Refining an antibody Fv against the sulfur carrier protein ThiS

The starting design is an antibody Fv that sits on ThiS from Verrucomicrobiota, with loops from both its heavy and light chains touching the target. No experiments were used, so every structure and binding effect here is a computational prediction.

Target sequence: MQILLNGEKRALDGPVSVRSLLESLGLAGKPVVVEKNQTALLPRELDSATLAEGDVIEVVQITAGG

Starting design: VH: QVQLQQWGAGLLKPSETLSLTCAVYGVSFSNTILYWIRQPPGKGLEWIGEILDGERIYYNPSLKSRVTISVDTSKNQFSLKLSSVTAADTAVYYCARMPRFRVYSSRNNSNIWGQGTMVTVSS VL: DIQMTQSPSSLSASVGDRVTITCRASQSDIYFLNWYQQKPGKAPKLLIYAIIYLQSGVPSRFSGSGSGTDFTLTISSLQPEDFATYYCQQLTGSADTFGQGTKLEIK

Here is the predicted structure of the unmutated complex.
Amino acid sequence: MQILLNGEKRALDGPVSVRSLLESLGLAGKPVVVEKNQTALLPRELDSATLAEGDVIEVVQITAGG
Amino acid sequence: QVQLQQWGAGLLKPSETLSLTCAVYGVSFSNTILYWIRQPPGKGLEWIGEILDGERIYYNPSLKSRVTISVDTSKNQFSLKLSSVTAADTAVYYCARMPRFRVYSSRNNSNIWGQGTMVTVSS
Amino acid sequence: DIQMTQSPSSLSASVGDRVTITCRASQSDIYFLNWYQQKPGKAPKLLIYAIIYLQSGVPSRFSGSGSGTDFTLTISSLQPEDFATYYCQQLTGSADTFGQGTKLEIK
């Protein structure tokens, strides 16, 4: 299946969780917000939220320095 | 215009079950966060749990063994049950609604609360 | 869980004063942080969401700032209707938590 990740097409091997996507990007444990189809996910959703064909995903880094 | 109206019994004996209902007017449950929050007299706010998008329910771990939140989409209502109450559960109970967050837009960020229900558990 | 510690727990101020209220989180990287105003006998009212964004209909004298573990609500010129209790709330953790509140009283 295929998603749009930060404006670029990305192929995935079947349905995966948003947390698994972050792990594959090396972003597990990093300060990011995931916007799925224009909705910002709460961190508690990351394990249960699944990616589907055509999902538009934005991974946005939180500025930690301030 | 979005409005929340809540009701339920306000006086309970120990070991009874608290049951509250919140009706939501002017908005569907999609793309929303629906909350139950309580406030003991003279104290701060405590999150009980929430419903995301009218479907996924999350609970405060300290209350999870006693709490059930449910949704009736046909009536546009959601409810709270808290079993085995004690005097420590005496509080004002609120339902509330917030639209889902968006990183790049603030247009739909109204947060609306019910009027509150004072629940007293007799000692 | 992420604990939120507000300071001060109470303060007195005069109309026209600049007031700051802080919340400190027990963990860093907070993004979903809200500020609420509550008057006696009333439900809380959202002022600020996601640290800096002003809720629709809230006066521009209210502002939020912060990053990491330290977050601030500022009232640039205190008005009579601003005497209330203020709470922060974080939604980043596995459970929502509120600060213990800051009571703002008339001097």
């Amino acid at each position: 299946m295929q998603i749009l990740l930060n404006g670029e097409k990305r192929a995935l091997d079947g349905p995966v969780s948003v947390r698994s996507l972050l792990e594959s990007l090396g972003l597990a444990g990093k300060p990011v917000v995931v916007e799925k189809n224009q909705t910002a996910l709460l961190p508690r959703e990351l394990d249960s939220a699944t990616l589907a064909e055509g999902d538009v995903i934005e991974v946005v880094q939180i500025t930690a320095g301030g | 215009q979005v409005q929340l109206q809540q009701w339920g019994a306000g006086l309970l004996k120990p070991s009874e079950t608290l049951s509250l209902t919140c009706a939501v007017y002017g908005v569907s449950f999609s793309n929303t966060i629906l909350y139950w929050i309580r406030q003991p007299p003279g104290k701060g706010l405590e999150w009980i749990g929430e419903i995301l998008d009218g479907e996924r329910i999350y609970y405060n771990p300290s209350l999870k063994s006693r709490v059930t939140i449910s949704v009736d989409t046909s009536k546009n209502q959601f409810s709270l049950k808290l079993s085995s109450v004690t005097a420590a559960d005496t509080a004002v109970y609120y339902c509330a609604r917030m639209p889902r967050f968006r990183v790049y837009s603030s247009r739909n960020n109204s947060n609306i609360w019910g009027q509150g229900t004072m629940v007293t558990v007799s000692s | 869980d992420i604990q939120m510690t507000q300071s001060p727990s109470s303060l007195s101020a005069s109309v026209g004063d600049r007031v700051t209220i802080t919340c400190r989180a027990s963990q860093s990287d907070i993004y979903f942080l809200n500020w609420y105003q509550q008057k006696p006998g009333k439900a809380p009212k959202l002022l600020i969401y996601a640290i800096i964004y002003l809720q629709s209909g809230v006066p521009s004298r209210f502002s939020g700032s912060g990053s990491g573990t330290d977050f601030t609500l500022t009232i640039s010129s205190l008005q009579p209707e601003d005497f209330a209790t203020y709470y922060c709330q974080q939604l980043t953790g596995s459970a929502d938590t509120f600060g213990q509140g800051t009571k703002l009283e008339i001097k």

Numbering is sequential along each chain, and binder residues are marked heavy or light. Heavy Glu50 and light Asp96 form salt bridges with target Arg44, and heavy Tyr58 rests against it. Heavy CDR-H3 runs along target Glu35 and Gln38 to Ala40, while light CDR-L1 covers a nonpolar patch around target Val33. The starting design is the first running best.

1. Do heavy Leu52Ile, light Tyr31Phe and light Ser94Asp improve affinity? No, predicted affinity is steady, and the running best stays. Light Phe31 keeps target Val33 and adds Ile62, but heavy Ile52 loses target Leu42, and light Asp94 lacks serine's backbone hydrogen bond to target Arg44. These shifts may cancel.

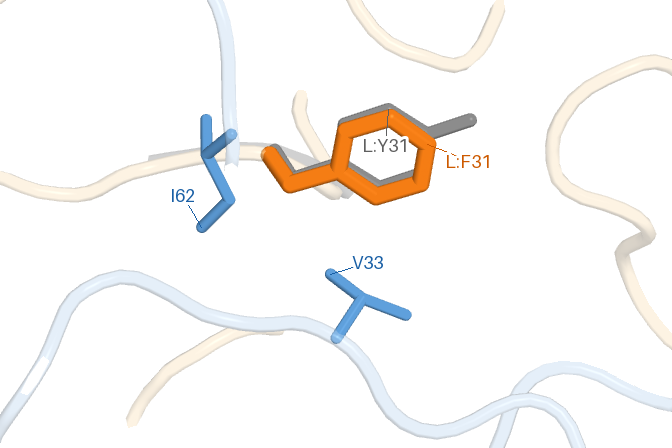
Light Tyr31Phe near target Val33 and Ile62, with the old side chain gray, the new one orange and target residues blue. Here and below, any dashes link polar atoms that lie close in one sampled model; some don't hold up in repeat predictions, and the text doesn't count them.

2. Are heavy Tyr58Met, heavy Val103Phe and light Leu91Val a gain or a loss? Seemingly a large loss in predicted binding. Heavy Tyr58 lay against target Arg44 and heavy Val103 against target Glu35, while light Leu91 only grazed the surface. The variant cannot be placed reliably, so contacts offer no explanation.

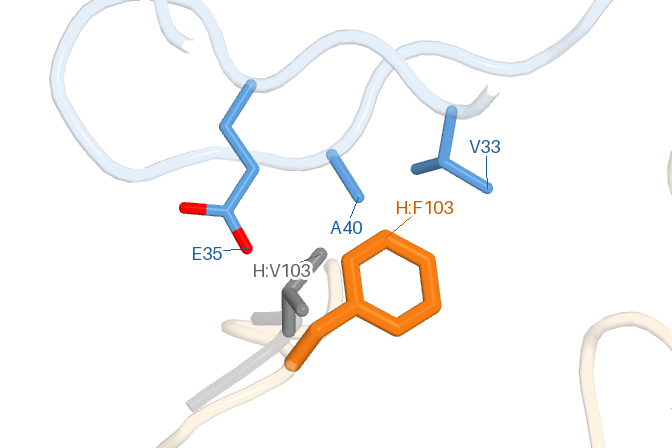
Heavy Val103Phe with target Val33, Glu35 and Ala40.

3. With heavy Tyr58Ile and Phe101Thr, is binding increased, decreased or unchanged? Sharply decreased, by prediction. Two aromatic residues go: one lay on target Arg44, and the other paired its backbone with target Ala40. Again no trustworthy pose emerges to show which matters.

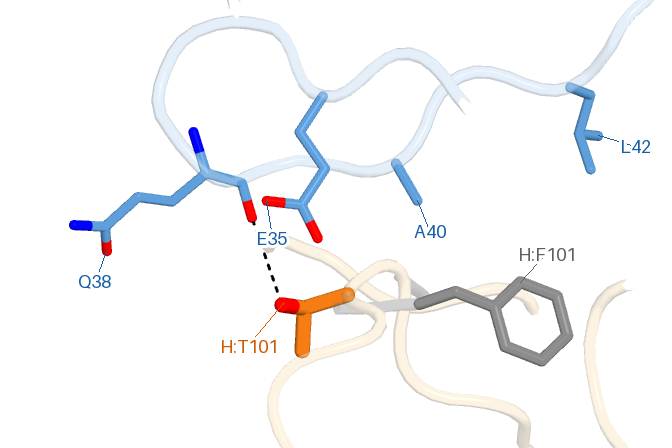
Heavy Phe101Thr with target Glu35, Gln38, Ala40 and Leu42.

4. Is the variant with heavy Arg100His and Tyr104Val worth pursuing? No, it is predicted to bind far worse. Heavy Tyr104 hardly met the target, but heavy Arg100 touched target Thr39, hydrogen-bonded to the Ala40 backbone and formed a salt bridge with Glu45. Shorter, mostly neutral histidine probably cannot do all this, though the new pose is too uncertain to tell.

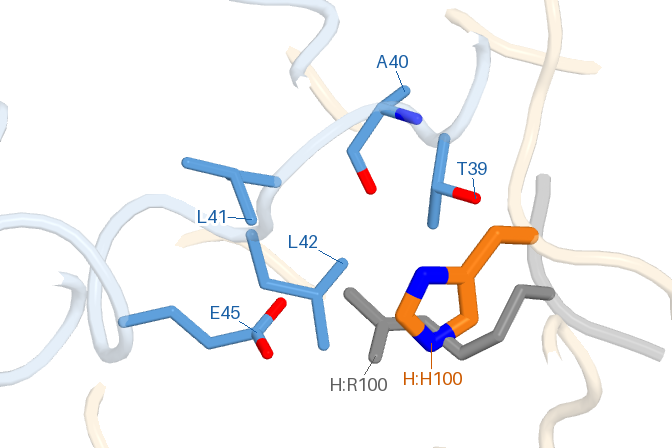
Heavy Arg100His with target Thr39, Ala40, Leu41, Leu42 and Glu45.

5. Do heavy Ile33Leu and Val103Leu improve affinity? Yes, predicted affinity improves, and both are carried forward in the new running best. Heavy Leu103 keeps the backbone hydrogen bond to target Glu35 and extends to Val33 and Val60, nonpolar partners that plausibly reward its longer reach. Heavy Leu33 just brushes target Leu42, and heavy Asn31 gains a hydrogen bond to target Thr39.

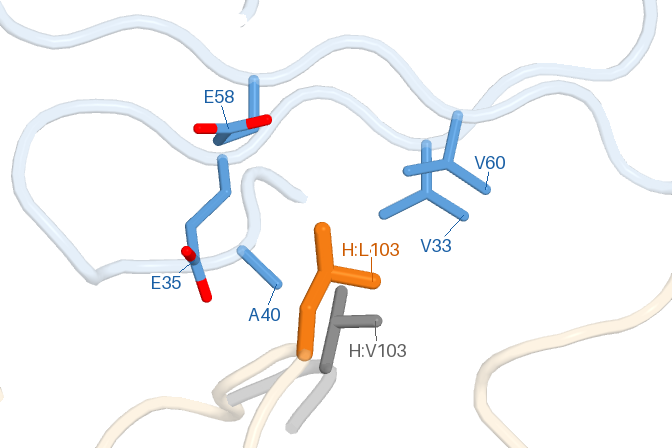
Heavy Val103Leu with target Val33, Glu35, Ala40, Glu58 and Val60.

6. Are heavy Leu33Met, Arg56Ser and Leu103His a gain or a loss? Seemingly a loss in predicted binding. Heavy Met33 stays peripheral, and heavy Ser56 drops arginine's hydrogen bond to target Ser48. Heavy His103 trades packing on target Val33, Glu35 and Val60 for a backbone bond with Gln38, perhaps because its polar ring suits the valines poorly.

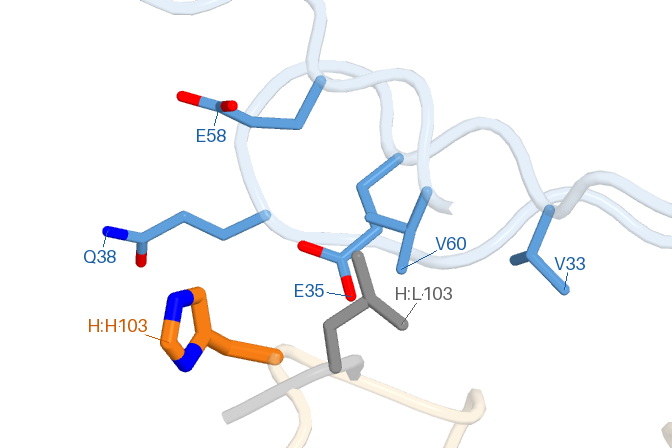
Heavy Leu103His with target Val33, Glu35, Gln38, Glu58 and Val60.

7. How do heavy Arg56Ser and light Leu91Tyr affect binding? Predicted binding is greatly decreased. Heavy position 56 again lets go of target Ser48. Light Tyr91 settles on target Leu42 but loses leucine's backbone hydrogen bond to Arg44. Heavy Phe101 also leaves target Leu42, so the bulky newcomer may be competing for space.

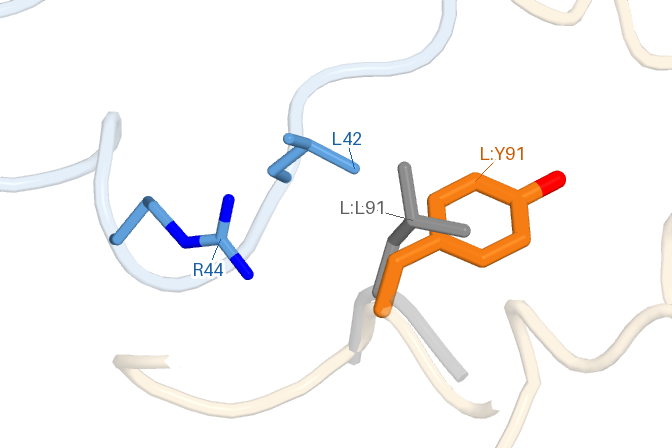
Light Leu91Tyr with target Leu42 and Arg44.

8. Are heavy Tyr58Trp, heavy Phe101Gly and light Ser94Thr worth pursuing? No, modelled binding is much worse, and the pose shifts. Heavy Trp58 still lies on target Arg44 but lacks tyrosine's hydrogen bond to its backbone. Heavy Gly101 keeps the backbone pairing with target Ala40 but has no side chain to cover Leu42, and its flexibility may loosen the loop. Light position 94 remains marginal.

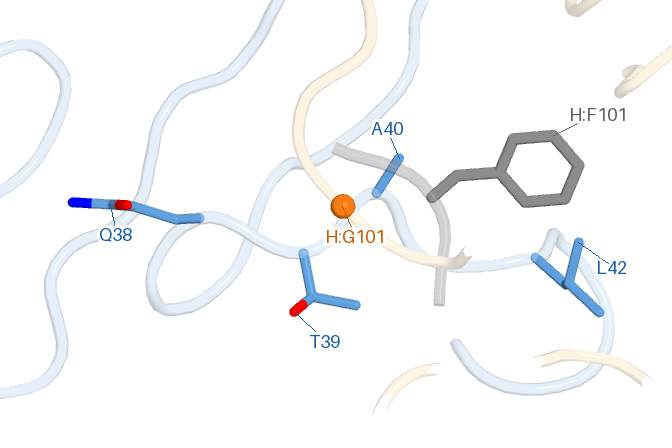
Heavy Phe101Gly with target Gln38, Thr39, Ala40 and Leu42.

9. Do heavy Asn31Ser and Tyr104Met improve affinity? No, predicted affinity drops. Heavy Ser31, apparently too short, loses asparagine's hydrogen bond to target Thr39, the clearest local cost. Heavy Met104 only skims target Glu35, as tyrosine did.

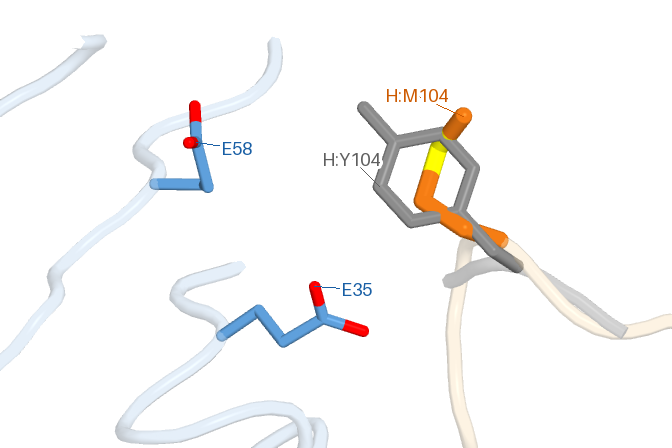
Heavy Tyr104Met with target Glu35 and Glu58.

10. Are heavy Leu52Ile, light Ile30Phe and light Gly93Ser a gain or a loss? Seemingly a gain in predicted binding, and all three enter the new running best. The pose shifts. Light Ile30 had no stable contact, whereas Phe30 nestles among target Arg19, Leu22, Glu23, Leu27, Ala28, Val32 and Leu46, a largely nonpolar site suited to an aromatic ring. Heavy Ile52 now spans target Leu42, Arg44 and Glu45, while light Ser93 gives up a backbone bond to target Arg44. Burying the ring is a likely contributor, though it is not tested alone.

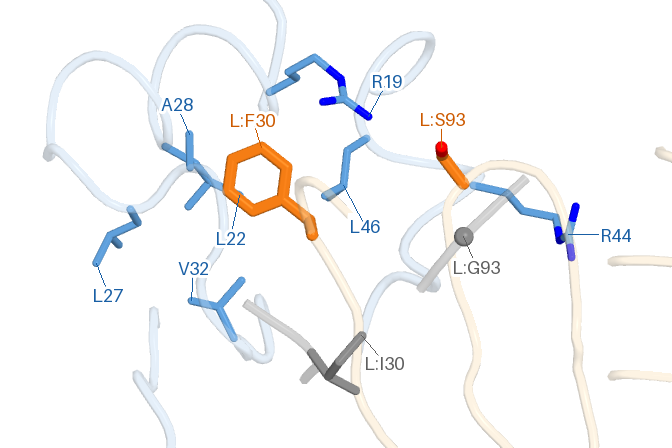
Light Ile30Phe and Gly93Ser with target Arg19, Leu22, Leu27, Ala28, Val32, Arg44 and Leu46, the old binder overlaid on the new pose.

11. What do heavy Tyr58Phe, light Tyr31Phe and light Tyr53Ser do to binding? Predicted binding is decreased. Heavy Phe58 stays on target Arg44, and light Ser53 loses only faint contacts. Light Phe31, however, loses tyrosine's packing on target Pro31 and backbone pairing with Val32. That change was tolerated in round 1, so any cost may depend on the new pose.

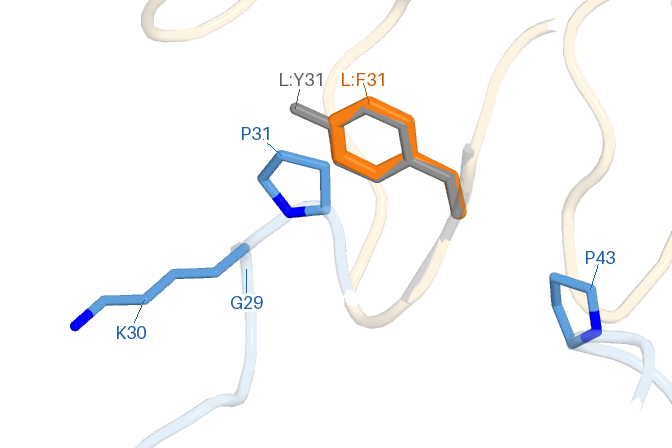
Light Tyr31Phe with target Gly29, Lys30, Pro31 and Pro43.

12. Is the variant with heavy Arg56Lys and Tyr104Asp worth pursuing? Not for binding, which is predicted to be about unchanged, so the running best stays. Heavy Lys56 loses the salt bridge arginine makes with target Glu45 in this pose, suggesting that bridge is dispensable. Heavy position 104 stays on the fringe near target Glu35.

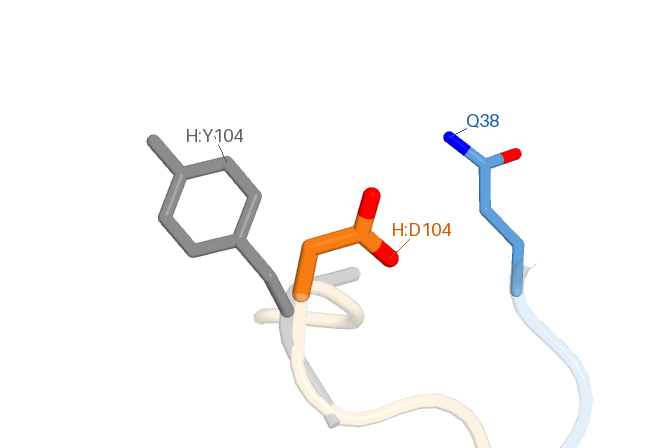
Heavy Tyr104Asp with target Gln38.

13. Do heavy Ile52Asp and Leu103Arg improve affinity? No, predicted affinity drops steeply. Both gain salt bridges, heavy Asp52 with target Arg44 and heavy Arg103 with target Glu35. But packing on target Leu42, Val33 and Val60 goes, and the aspartate sits near negative target Glu45. The new charge pairs seem a poor exchange for nonpolar contact.

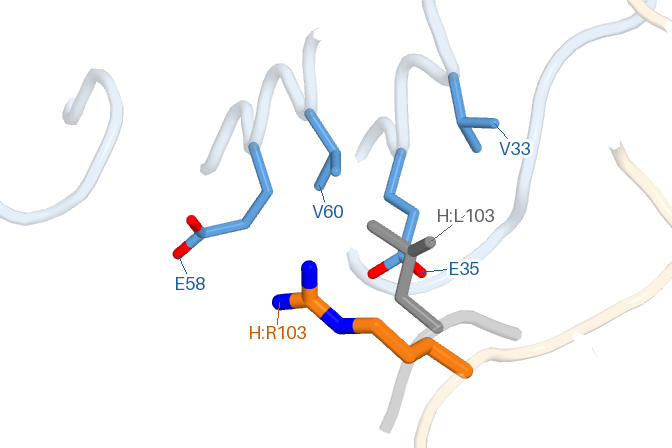
Heavy Leu103Arg with target Val33, Glu35, Glu58 and Val60.

14. Are heavy Tyr58Phe and Arg100Val a gain or a loss? Seemingly a large loss in computed binding. Heavy Phe58 keeps target Arg44 and adds Glu45. Small, uncharged heavy Val100 forfeits arginine's contact with target Thr39 and its bonds to Ala40 and Glu45, and heavy Phe101 loses its backbone pairing too. As in round 4, the arginine looks hard to replace.

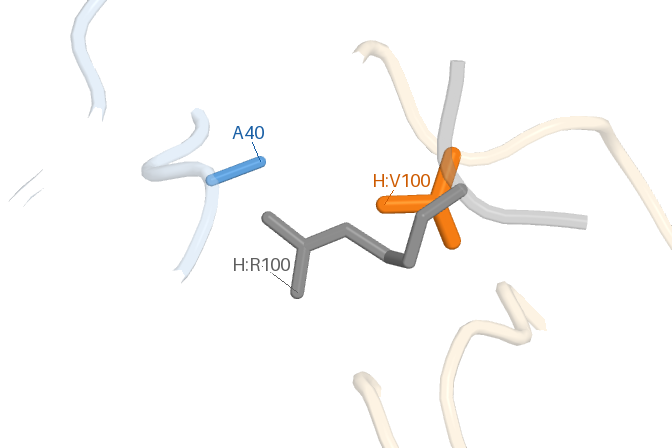
Heavy Arg100Val with target Ala40, the old binder overlaid on the new pose.

15. With heavy Tyr58Trp, light Phe30Ile and light Ile51Pro, does binding rise, fall or hold? It is predicted to fall a long way. Light Ile30 abandons the site around target Leu22, and light Pro51 keeps target Ile62 but loses Pro31. Heavy Trp58 remains on target Arg44. The emptied site is the likeliest cause, consistent with round 10.

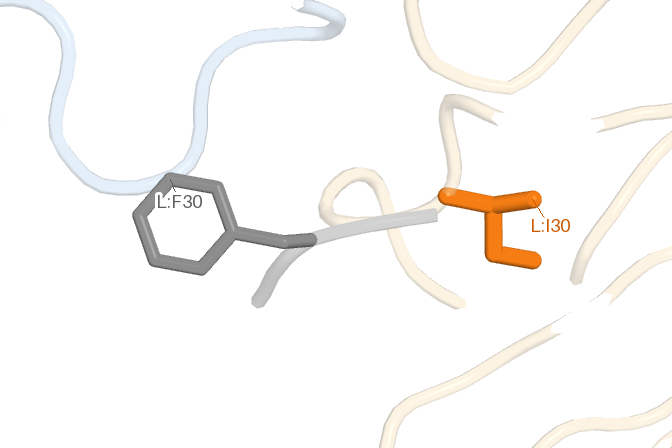
Light Phe30Ile, with the old binder overlaid on the new pose and no target residue near enough to draw.

16. Are heavy Ile52Gly, heavy Phe101Tyr and light Ile51Thr worth pursuing? No, the variant is expected to bind far worse. Heavy Gly52 loses all of isoleucine's packing on target Leu42, Arg44 and Glu45, and light Thr51 loses target Pro31. Heavy Tyr101 keeps the backbone pairing with target Ala40 and touches Leu42, so the missing isoleucines seem more to blame.

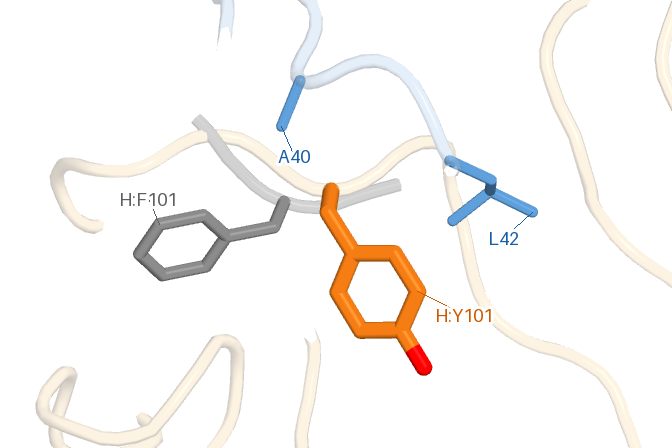
Heavy Phe101Tyr with target Ala40 and Leu42.

17. Do light Ser28Leu and Ala95Gln improve affinity? No, predicted affinity drops. Light Leu28 loses a glancing contact with target Gly29, and light Gln95, like alanine, only grazes target Arg44. These contacts explain little, though the effect may be indirect, since light Phe30 slips from target Glu23 and Leu27.

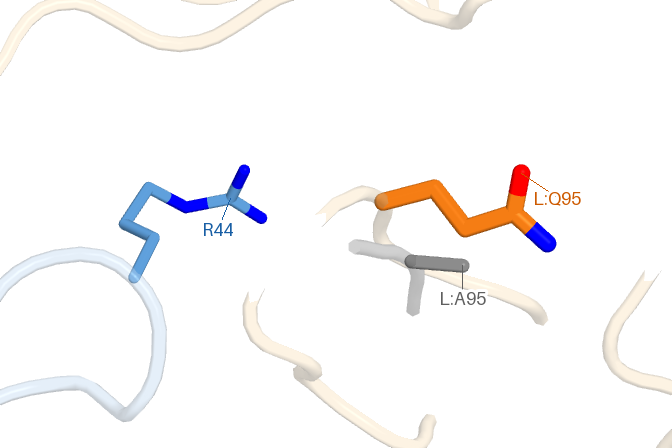
Light Ala95Gln with target Arg44.

18. Are heavy Ile52Asp and Phe101Val a gain or a loss? Seemingly a large loss in predicted binding. Heavy Asp52 again swaps packing for a salt bridge with target Arg44, close to the like charge of Glu45. Heavy Val101 loses the backbone pairing with target Ala40, and heavy Arg102 loses its hydrogen bonds to target Gln38, suggesting a loosened loop.

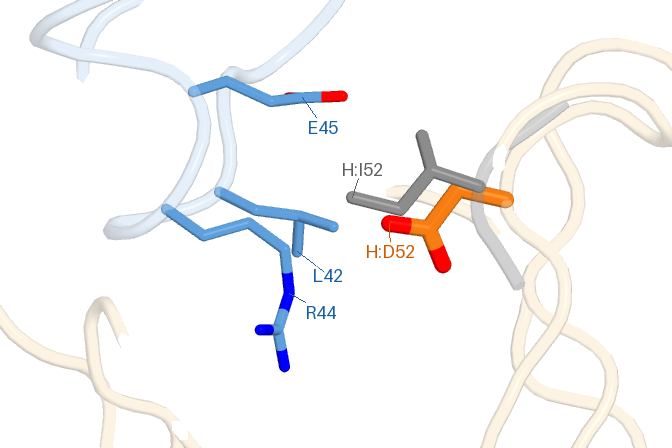
Heavy Ile52Asp with target Leu42, Arg44 and Glu45.

The overall best is the round 10 design, carrying heavy Ile33Leu, Leu52Ile and Val103Leu with light Ile30Phe and Gly93Ser. It is predicted to bind far better than the start, with moderate confidence in its interface.

Final design: VH: QVQLQQWGAGLLKPSETLSLTCAVYGVSFSNTLLYWIRQPPGKGLEWIGEIIDGERIYYNPSLKSRVTISVDTSKNQFSLKLSSVTAADTAVYYCARMPRFRLYSSRNNSNIWGQGTMVTVSS VL: DIQMTQSPSSLSASVGDRVTITCRASQSDFYFLNWYQQKPGKAPKLLIYAIIYLQSGVPSRFSGSGSGTDFTLTISSLQPEDFATYYCQQLTSSADTFGQGTKLEIK

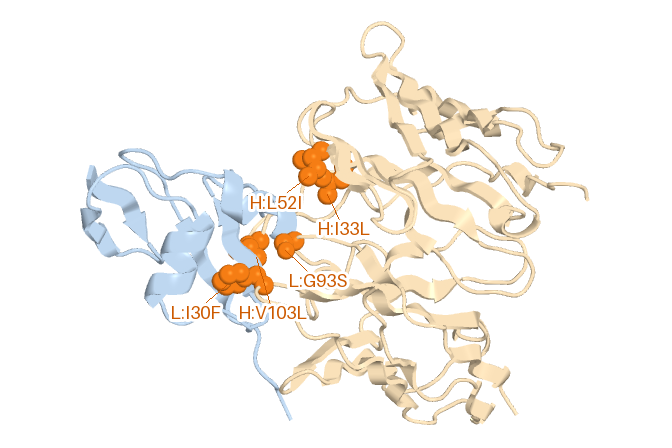
The final complex, with the target pale blue, the binder pale orange and the changed side chains as orange spheres.

What does this target want? Since changes always came in groups, the lessons for single positions are inferences. The predictions favor an aromatic ring at light 30 in the site around target Leu22, leucine at heavy 103 over target Val33 and Val60, and branched nonpolar side chains at heavy 52 and light 51. They favor keeping heavy Arg100 between target Ala40 and Glu45, heavy Phe101 along Ala40, and light Tyr31 by target Pro31. Around target Arg44, the best design retains heavy Glu50, light Asp96 and heavy Tyr58, and every variant replacing that tyrosine fares worse.

Heavy 104 tolerates aspartate, and heavy 56 lysine. The predictions argue against shrinking the main contact residues, and against putting charges at heavy 52 or 103, even when they form new salt bridges.